# Side-chain changes in a minibinder against a Thalassospira DUF4269 protein

A proline in a surface loop marks the binding site on the target, a DUF4269 domain-containing protein from Thalassospira. The binder is a miniprotein of 65 residues with three helices.

Target sequence: MLGRHQVLESLAAYDPEVVGTLPLAIGTPESDIDILCRVSDLAAFDAFADERFGGFDGYSRHLRNATRHVAEALVVCFDCEGLPIEIFATNGPTRTQYGFIHMLVEARILSVMGDAFANDVRALKQSGLKTEPVFAKLLGLAGDPYIALAELAELSPSELCERLDVPRN

Starting binder: MTARERYLALYGGKPPSPDAIRAQEAIIRSLERQLAASTDPGSRKALELVIRANRELLAEMRRRR

Co-folded model of the target and the binder:
Amino acid sequence: MLGRHQVLESLAAYDPEVVGTLPLAIGTPESDIDILCRVSDLAAFDAFADERFGGFDGYSRHLRNATRHVAEALVVCFDCEGLPIEIFATNGPTRTQYGFIHMLVEARILSVMGDAFANDVRALKQSGLKTEPVFAKLLGLAGDPYIALAELAELSPSELCERLDVPRN
Amino acid sequence: MTARERYLALYGGKPPSPDAIRAQEAIIRSLERQLAASTDPGSRKALELVIRANRELLAEMRRRR
């Protein structure tokens, strides 16, 4: 699928990183394969994506406006042999993007909190909530879930364990 | 969650297609490249956890073939 159609190889110039819920093993049957890309010229990437991926079923793209925390981005979606692909292309190294930061801190949280927590995450995702809001809800984080998780990502391993090690009694 | 439980949640116990196995292998290769390029200890630890979980899932998928 990804390898046979060389999707990741086609993106090699754009610093591609696979992220999201499928790598975290908390995905659902509807989960996408999420790919982050570093792109400084969104118009050029739009043209590239049309040429390379425009023949796939379900091909679409849309521009997301910049926010305080995320630069303007192009989101490209298509089906690759029944597997939904989402490419998130924006300025800046992919390892600095929220999608990468969130995946890694979520992996750390799942490791610390164990299987009961992972089951709770999956159950809430089945209700239609997005991943970061689910984590924030289950952990009791205040404010914007995406910002709160990025702040947890800054904690050392011992600091994260201390923050998450809430006694039940 | 065990690799078996993850498999059942994703595939409902159906045998995996060859395409599903190839996709899982590609995901793991991408994660391994991410790890090889990472120098931050926290990021490396997180990537190692993710890779291990995905390798366990791939092994479960292969057992059902």

All structures and binding outcomes here are computed, not measured. Each trial changes binder residues in the running best, initially the starting design.

## Tryptophan in place of Ala23 and Ser43

What happens when two small side chains become tryptophans?

Prediction: The variant ranks worse and is set aside. Binder Ala23 only grazes target Met1, Leu2 and Leu83, and Ser43 brushes target Leu104. The new rings may not fit, but the modelled complex is too uncertain to implicate either.

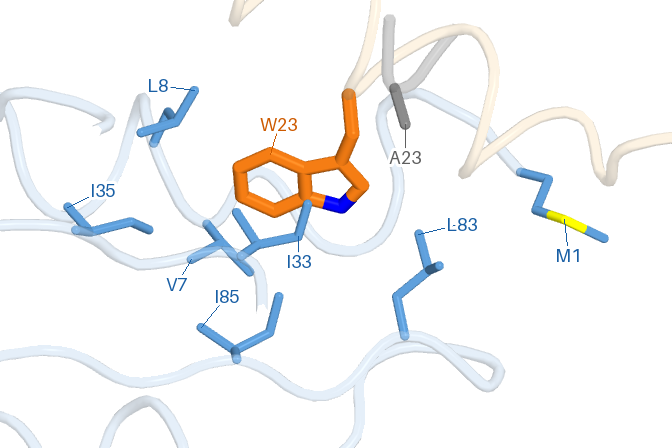
Tryptophan in place of Ala23 near target Met1, Ile33 and Leu83, with the old side chain gray, the new orange and target residues blue. Throughout, dashed lines are the polar contacts of just the one model drawn; the discussion ignores those that don't recur across predictions.

## Valine in place of Ile27, leucine in place of Ala46

How does the binder fare with one side chain shortened and another lengthened?

Prediction: It ranks far worse, and neither change is kept. Ile27 lightly touches target Leu2, Pro23 and Ile33, while Ala46 rests against target Leu104 and Arg108. The variant cannot be placed reliably, and this trial does not separate the two effects.

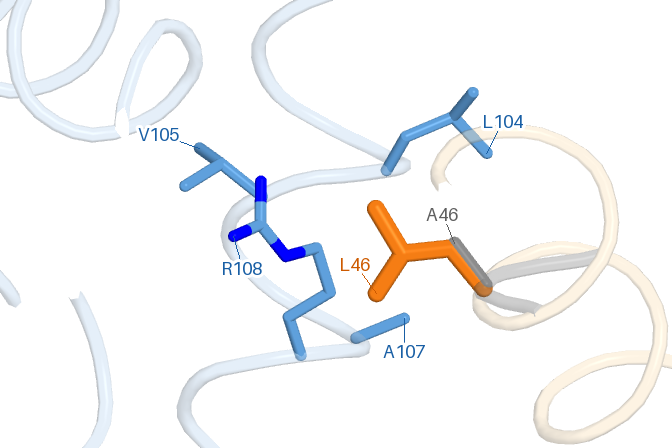
Leucine in place of Ala46, overlaid on the earlier pose beside target Leu104, Ala107 and Arg108.

## Glycine in place of Asn54

What does removing this third-helix side chain do?

Prediction: The predicted effect is negative, so asparagine stays. Asn54 touches target Pro23 and hydrogen-bonds to its backbone. Glycine cannot supply that side-chain bond and tends to loosen helices, either of which could explain why no dependable pose emerges.

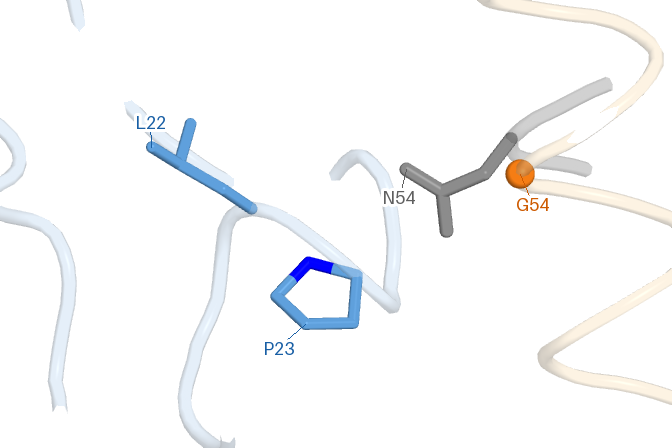
Glycine in place of Asn54, beside target Leu22 and Pro23.

## Phenylalanine in place of Val50

How does an aromatic ring fare in the third helix?

Prediction: This variant is predicted to bind better and becomes the running best. Valine touches target Pro23, whereas phenylalanine reaches target Leu24, Ala25, Ala107 and Leu110, apparently filling a hydrophobic space between loop and helix. Elsewhere some packing is lost, but binder Ile27 meets target Pro23 and Ser30 hydrogen-bonds to the backbone of target Val18.

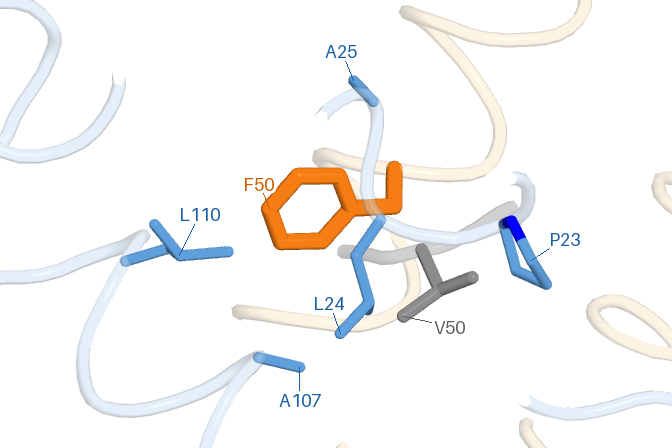
Phenylalanine in place of Val50, among target Pro23, Leu24, Ala25, Ala107 and Leu110.

## Valine in place of Ile27, leucine in place of Asp40

What follows from trimming the second helix's isoleucine and removing a loop charge?

Prediction: The pair ranks far lower and is dropped. Ile27 lies against target Pro23, and Asp40 skims target Arg108. Reduced packing or a lost charge attraction could be responsible, but there is no trustworthy pose to tell.

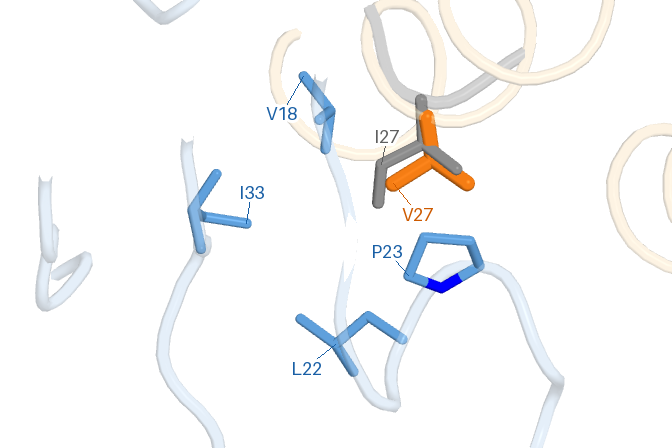
Valine in place of Ile27, overlaid on the earlier pose near target Leu22, Pro23 and Ile33.

## Leucine in place of Ala46

What does this change do alone?

Prediction: It is predicted to destabilize the complex greatly, so alanine stays. Ala46 sits against target Ala107 and Arg108, and with leucine the binder finds no convincing placement. The two helices probably approach too closely for the larger side chain.

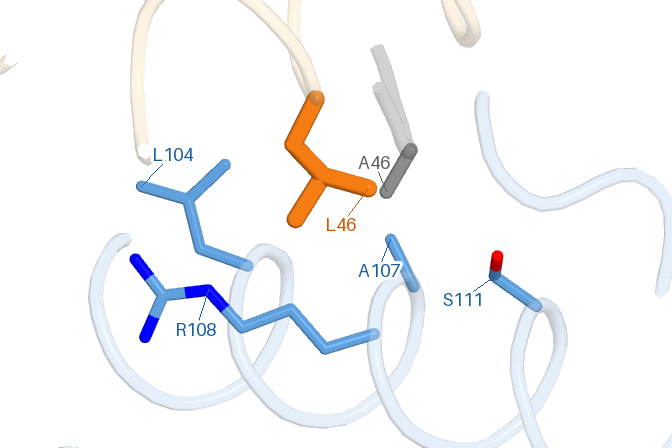
Leucine in place of Ala46, facing target Leu104, Ala107, Arg108 and Ser111.

## Methionine in place of Ala26, glycine in place of Ala37

What if one second-helix alanine grows and another shrinks?

Prediction: The design ranks higher, and both changes carry forward. Ala26 touches target Leu2, while the flexible methionine reaches the hydrophobic target residues Leu8 and Ile33. Position 37 goes from grazing target Arg95 to a backbone hydrogen bond with it, and binder Arg33 gains such a bond too. Neither change can be credited alone.

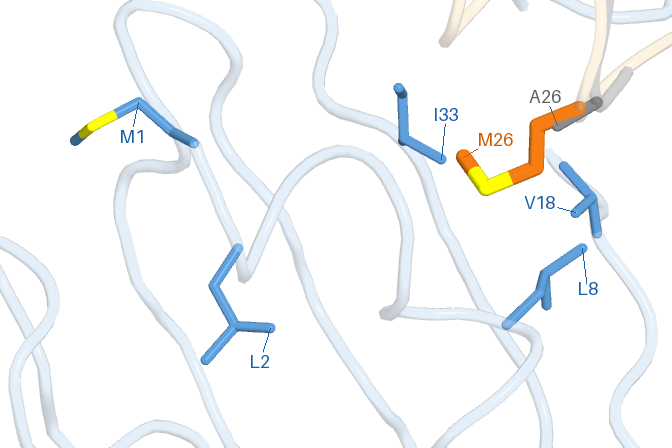
Methionine in place of Ala26, near target Leu2, Leu8, Val18 and Ile33.

## Glutamate in place of Ala46

How does an acidic side chain fare here?

Prediction: The variant is predicted to bind far worse and is discarded. Alanine's contacts with target Ala107 and Arg108 give way to an uncertain pose. Glutamate could in principle pair with the arginine, but probably lacks room.

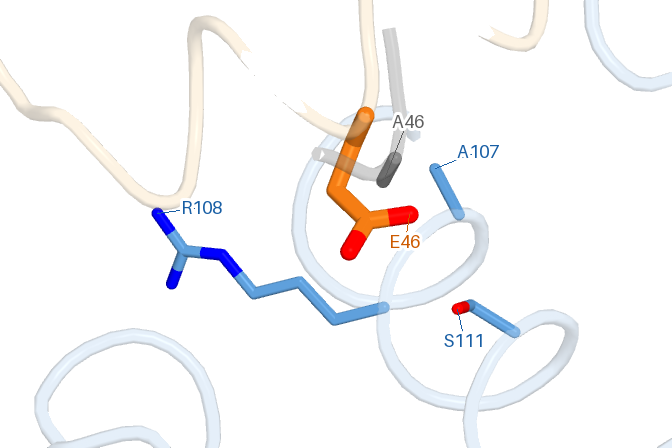
Glutamate in place of Ala46, by target Ala107, Arg108 and Ser111.

## Phenylalanine in place of Arg6

What comes of exchanging a first-helix charge for a ring?

Prediction: The design ranks lower, and arginine is retained. Both side chains touch target Ala25, but binder Phe50 now loses that contact and Gly37 loses its bond to target Arg95. These losses may outweigh new contacts made by binder Leu10 and Ser30.

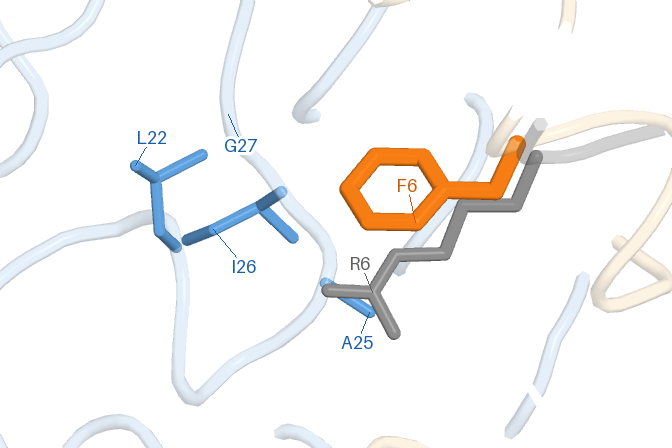
Phenylalanine in place of Arg6, near target Leu22, Ala25 and Gly27.

## Alanine in place of Met26, proline in place of Leu47

What happens when alanine returns and proline enters the third helix?

Prediction: The predicted effect is strongly negative, and both are rejected. Position 26 goes from packing against target Leu8 and Ile33 to brushing Leu8 and Val18. Position 47 loses target Leu104, and binder Gln34 and Gly37 lose hydrogen bonds. Proline may also distort the helix, though each change's share is unknown.

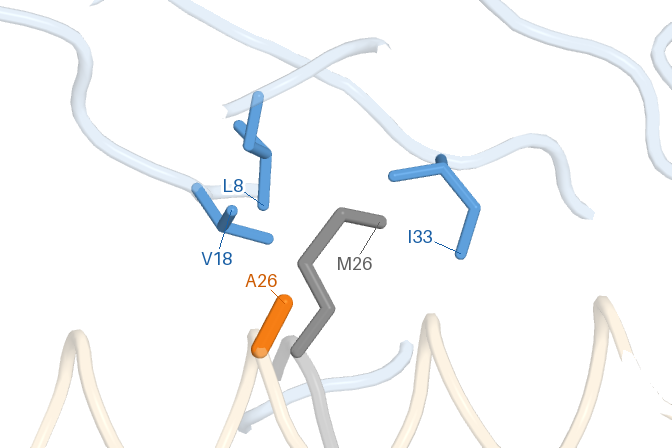
Alanine in place of Met26, with target Leu8, Val18 and Ile33.

## Tyrosine in place of Gln34, phenylalanine in place of Ala46

How does the interface respond to these two rings?

Prediction: The variant ranks far worse, leaving the running best unchanged. Gln34 hydrogen-bonds to target Glu17 and the Val18 backbone and touches target Phe100; the variant has no reliable pose. Crowding at binder position 46 could suffice, so tyrosine's own effect is unclear.

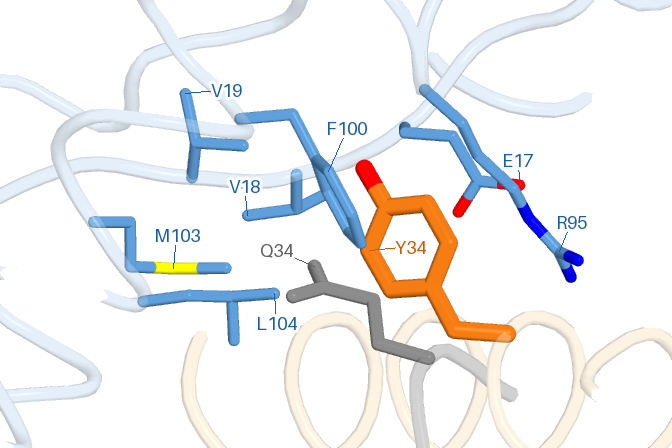
Tyrosine in place of Gln34, near target Glu17, Val18, Arg95 and Phe100.

## Serine in place of Ala46

What difference does one hydroxyl make?

Prediction: Serine ranks far lower and is not kept. It retains alanine's contact with target Ala107 but loses Arg108, and binder Phe50 slips off target Ala25. These modest shifts hardly explain so large a drop; burying a polar group in a tight spot may contribute.

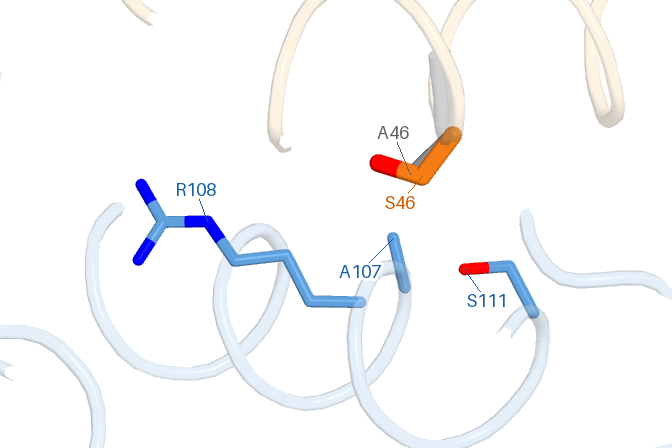
Serine in place of Ala46, against target Ala107, Arg108 and Ser111.

## Asparagine in place of Leu10

What if this first-helix position turns polar?

Prediction: The binder is predicted to bind worse, so leucine remains. Leucine rests on target Thr28, while asparagine meets target Leu22. Binder Ser30 gains a hydrogen bond to target Glu17, but Phe50 loses target Ala25, suggesting a poorer fit along the loop.

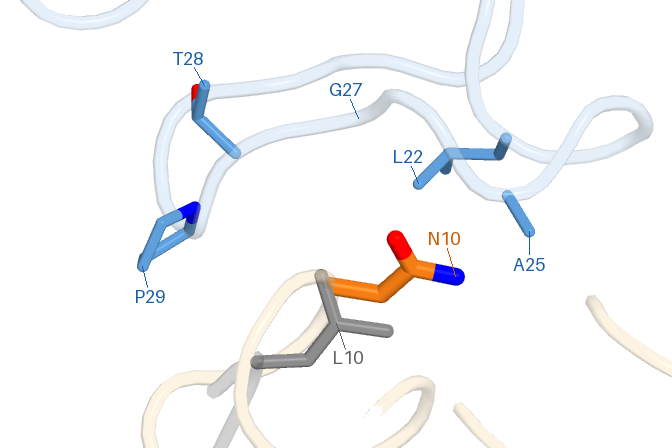
Asparagine in place of Leu10, near target Leu22, Ala25 and Thr28.

## Glutamine in place of Ala20 and Arg22

What do two neutral amides do early in the second helix?

Prediction: Together they are predicted to stabilize the complex, and both join the running best. Position 20 makes no lasting target contact before or after, while position 22 shifts from target Arg4 to His5. Removing a positive charge near that arginine plausibly eases repulsion, but neither change is tested alone.

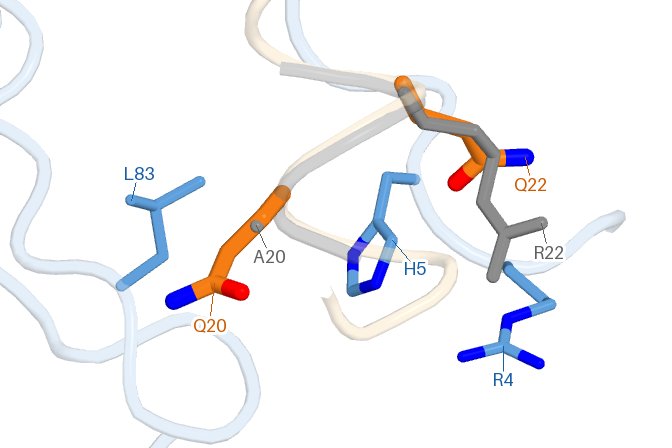
Glutamine in place of Arg22 and Ala20, with target Arg4, His5 and Leu83.

## Alanine in place of Asp19

What is the effect of removing the neighbouring acid?

Prediction: The predicted effect is positive, and alanine is kept. Asp19 forms a salt bridge with target Arg4 but also lies near negatively charged target Glu81. Alanine instead meets target Leu83, while binder Arg6 gains a hydrogen bond to the backbone of target Leu22 and Met26 reaches target Val18. Less repulsion and new nonpolar packing seem to outweigh the lost bridge.

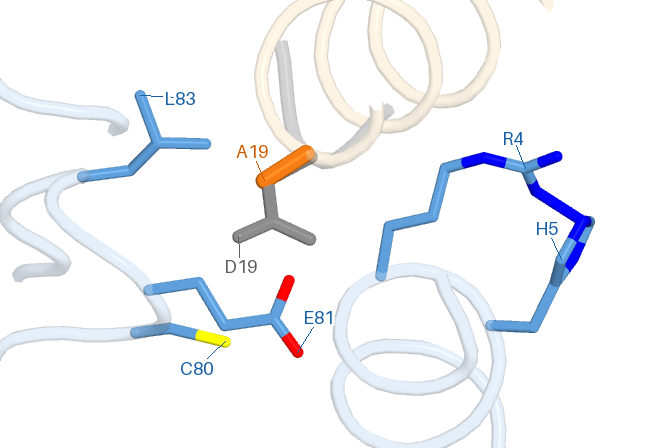
Alanine in place of Asp19, beside target Arg4, Glu81 and Leu83.

## Aspartate in place of Gly37, valine in place of Leu47

How does an added acid combine with a shorter hydrophobic side chain?

Prediction: The pair ranks worse and is left out. Gly37 by now only skims target Arg95, whereas aspartate forms a salt bridge with it. Valine, however, loses target Leu104. Despite other new contacts, binder Met26 loses target Ile33, and Arg6 and Gln34 lose their bonds to the target backbone. The losses may dominate, but cannot be assigned to one change.

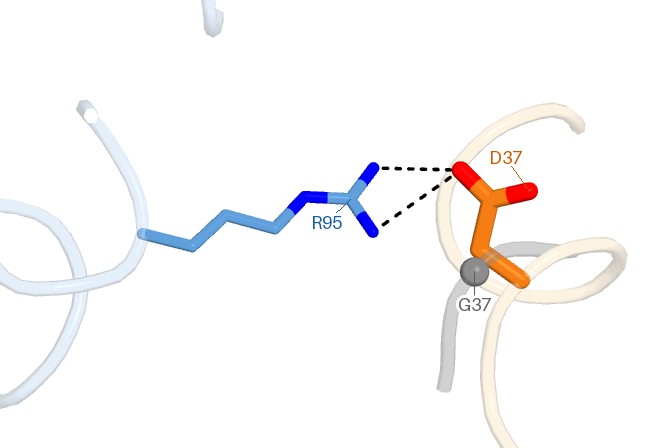
Aspartate in place of Gly37, next to target Arg95.

## What this target wants from a binder

The best design overall ranks far better than the start and carries Ala19, Gln20, Gln22, Met26, Gly37 and Phe50.

Final binder: MTARERYLALYGGKPPSPAQIQAQEMIIRSLERQLAGSTDPGSRKALELFIRANRELLAEMRRRR

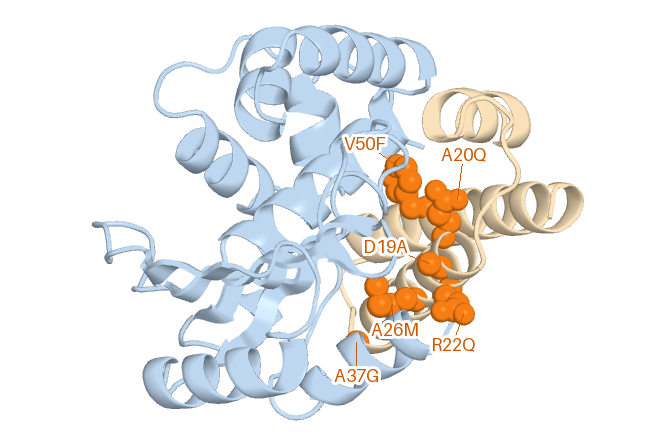
The final complex, with the target pale blue, the binder pale orange and side chains that differ from the start as orange spheres.

The predictions favor a largely hydrophobic face on the binder's second and third helices: an aromatic ring at 50 between target Leu24 and Leu110, and alanine at 46 against target Ala107 and Arg108. Methionine at 26, isoleucine at 27 and leucine at 47 extend that face, though their evidence comes from paired changes. Leucine at 10 adds packing from the first helix.

Around this face, they favor polar side chains that bond to the target's loop backbone: binder Arg6, Ser30, Gln34 and Asn54. Near target Arg4 and Glu81 they favor neutral residues, alanine at 19 and probably glutamine at 22.

They disfavor larger or polar side chains at 46, glycine at 54, phenylalanine at 6, asparagine at 10 and probably proline at 47. A salt bridge appears to be a poor bargain when it comes with a nearby like charge or with lost packing.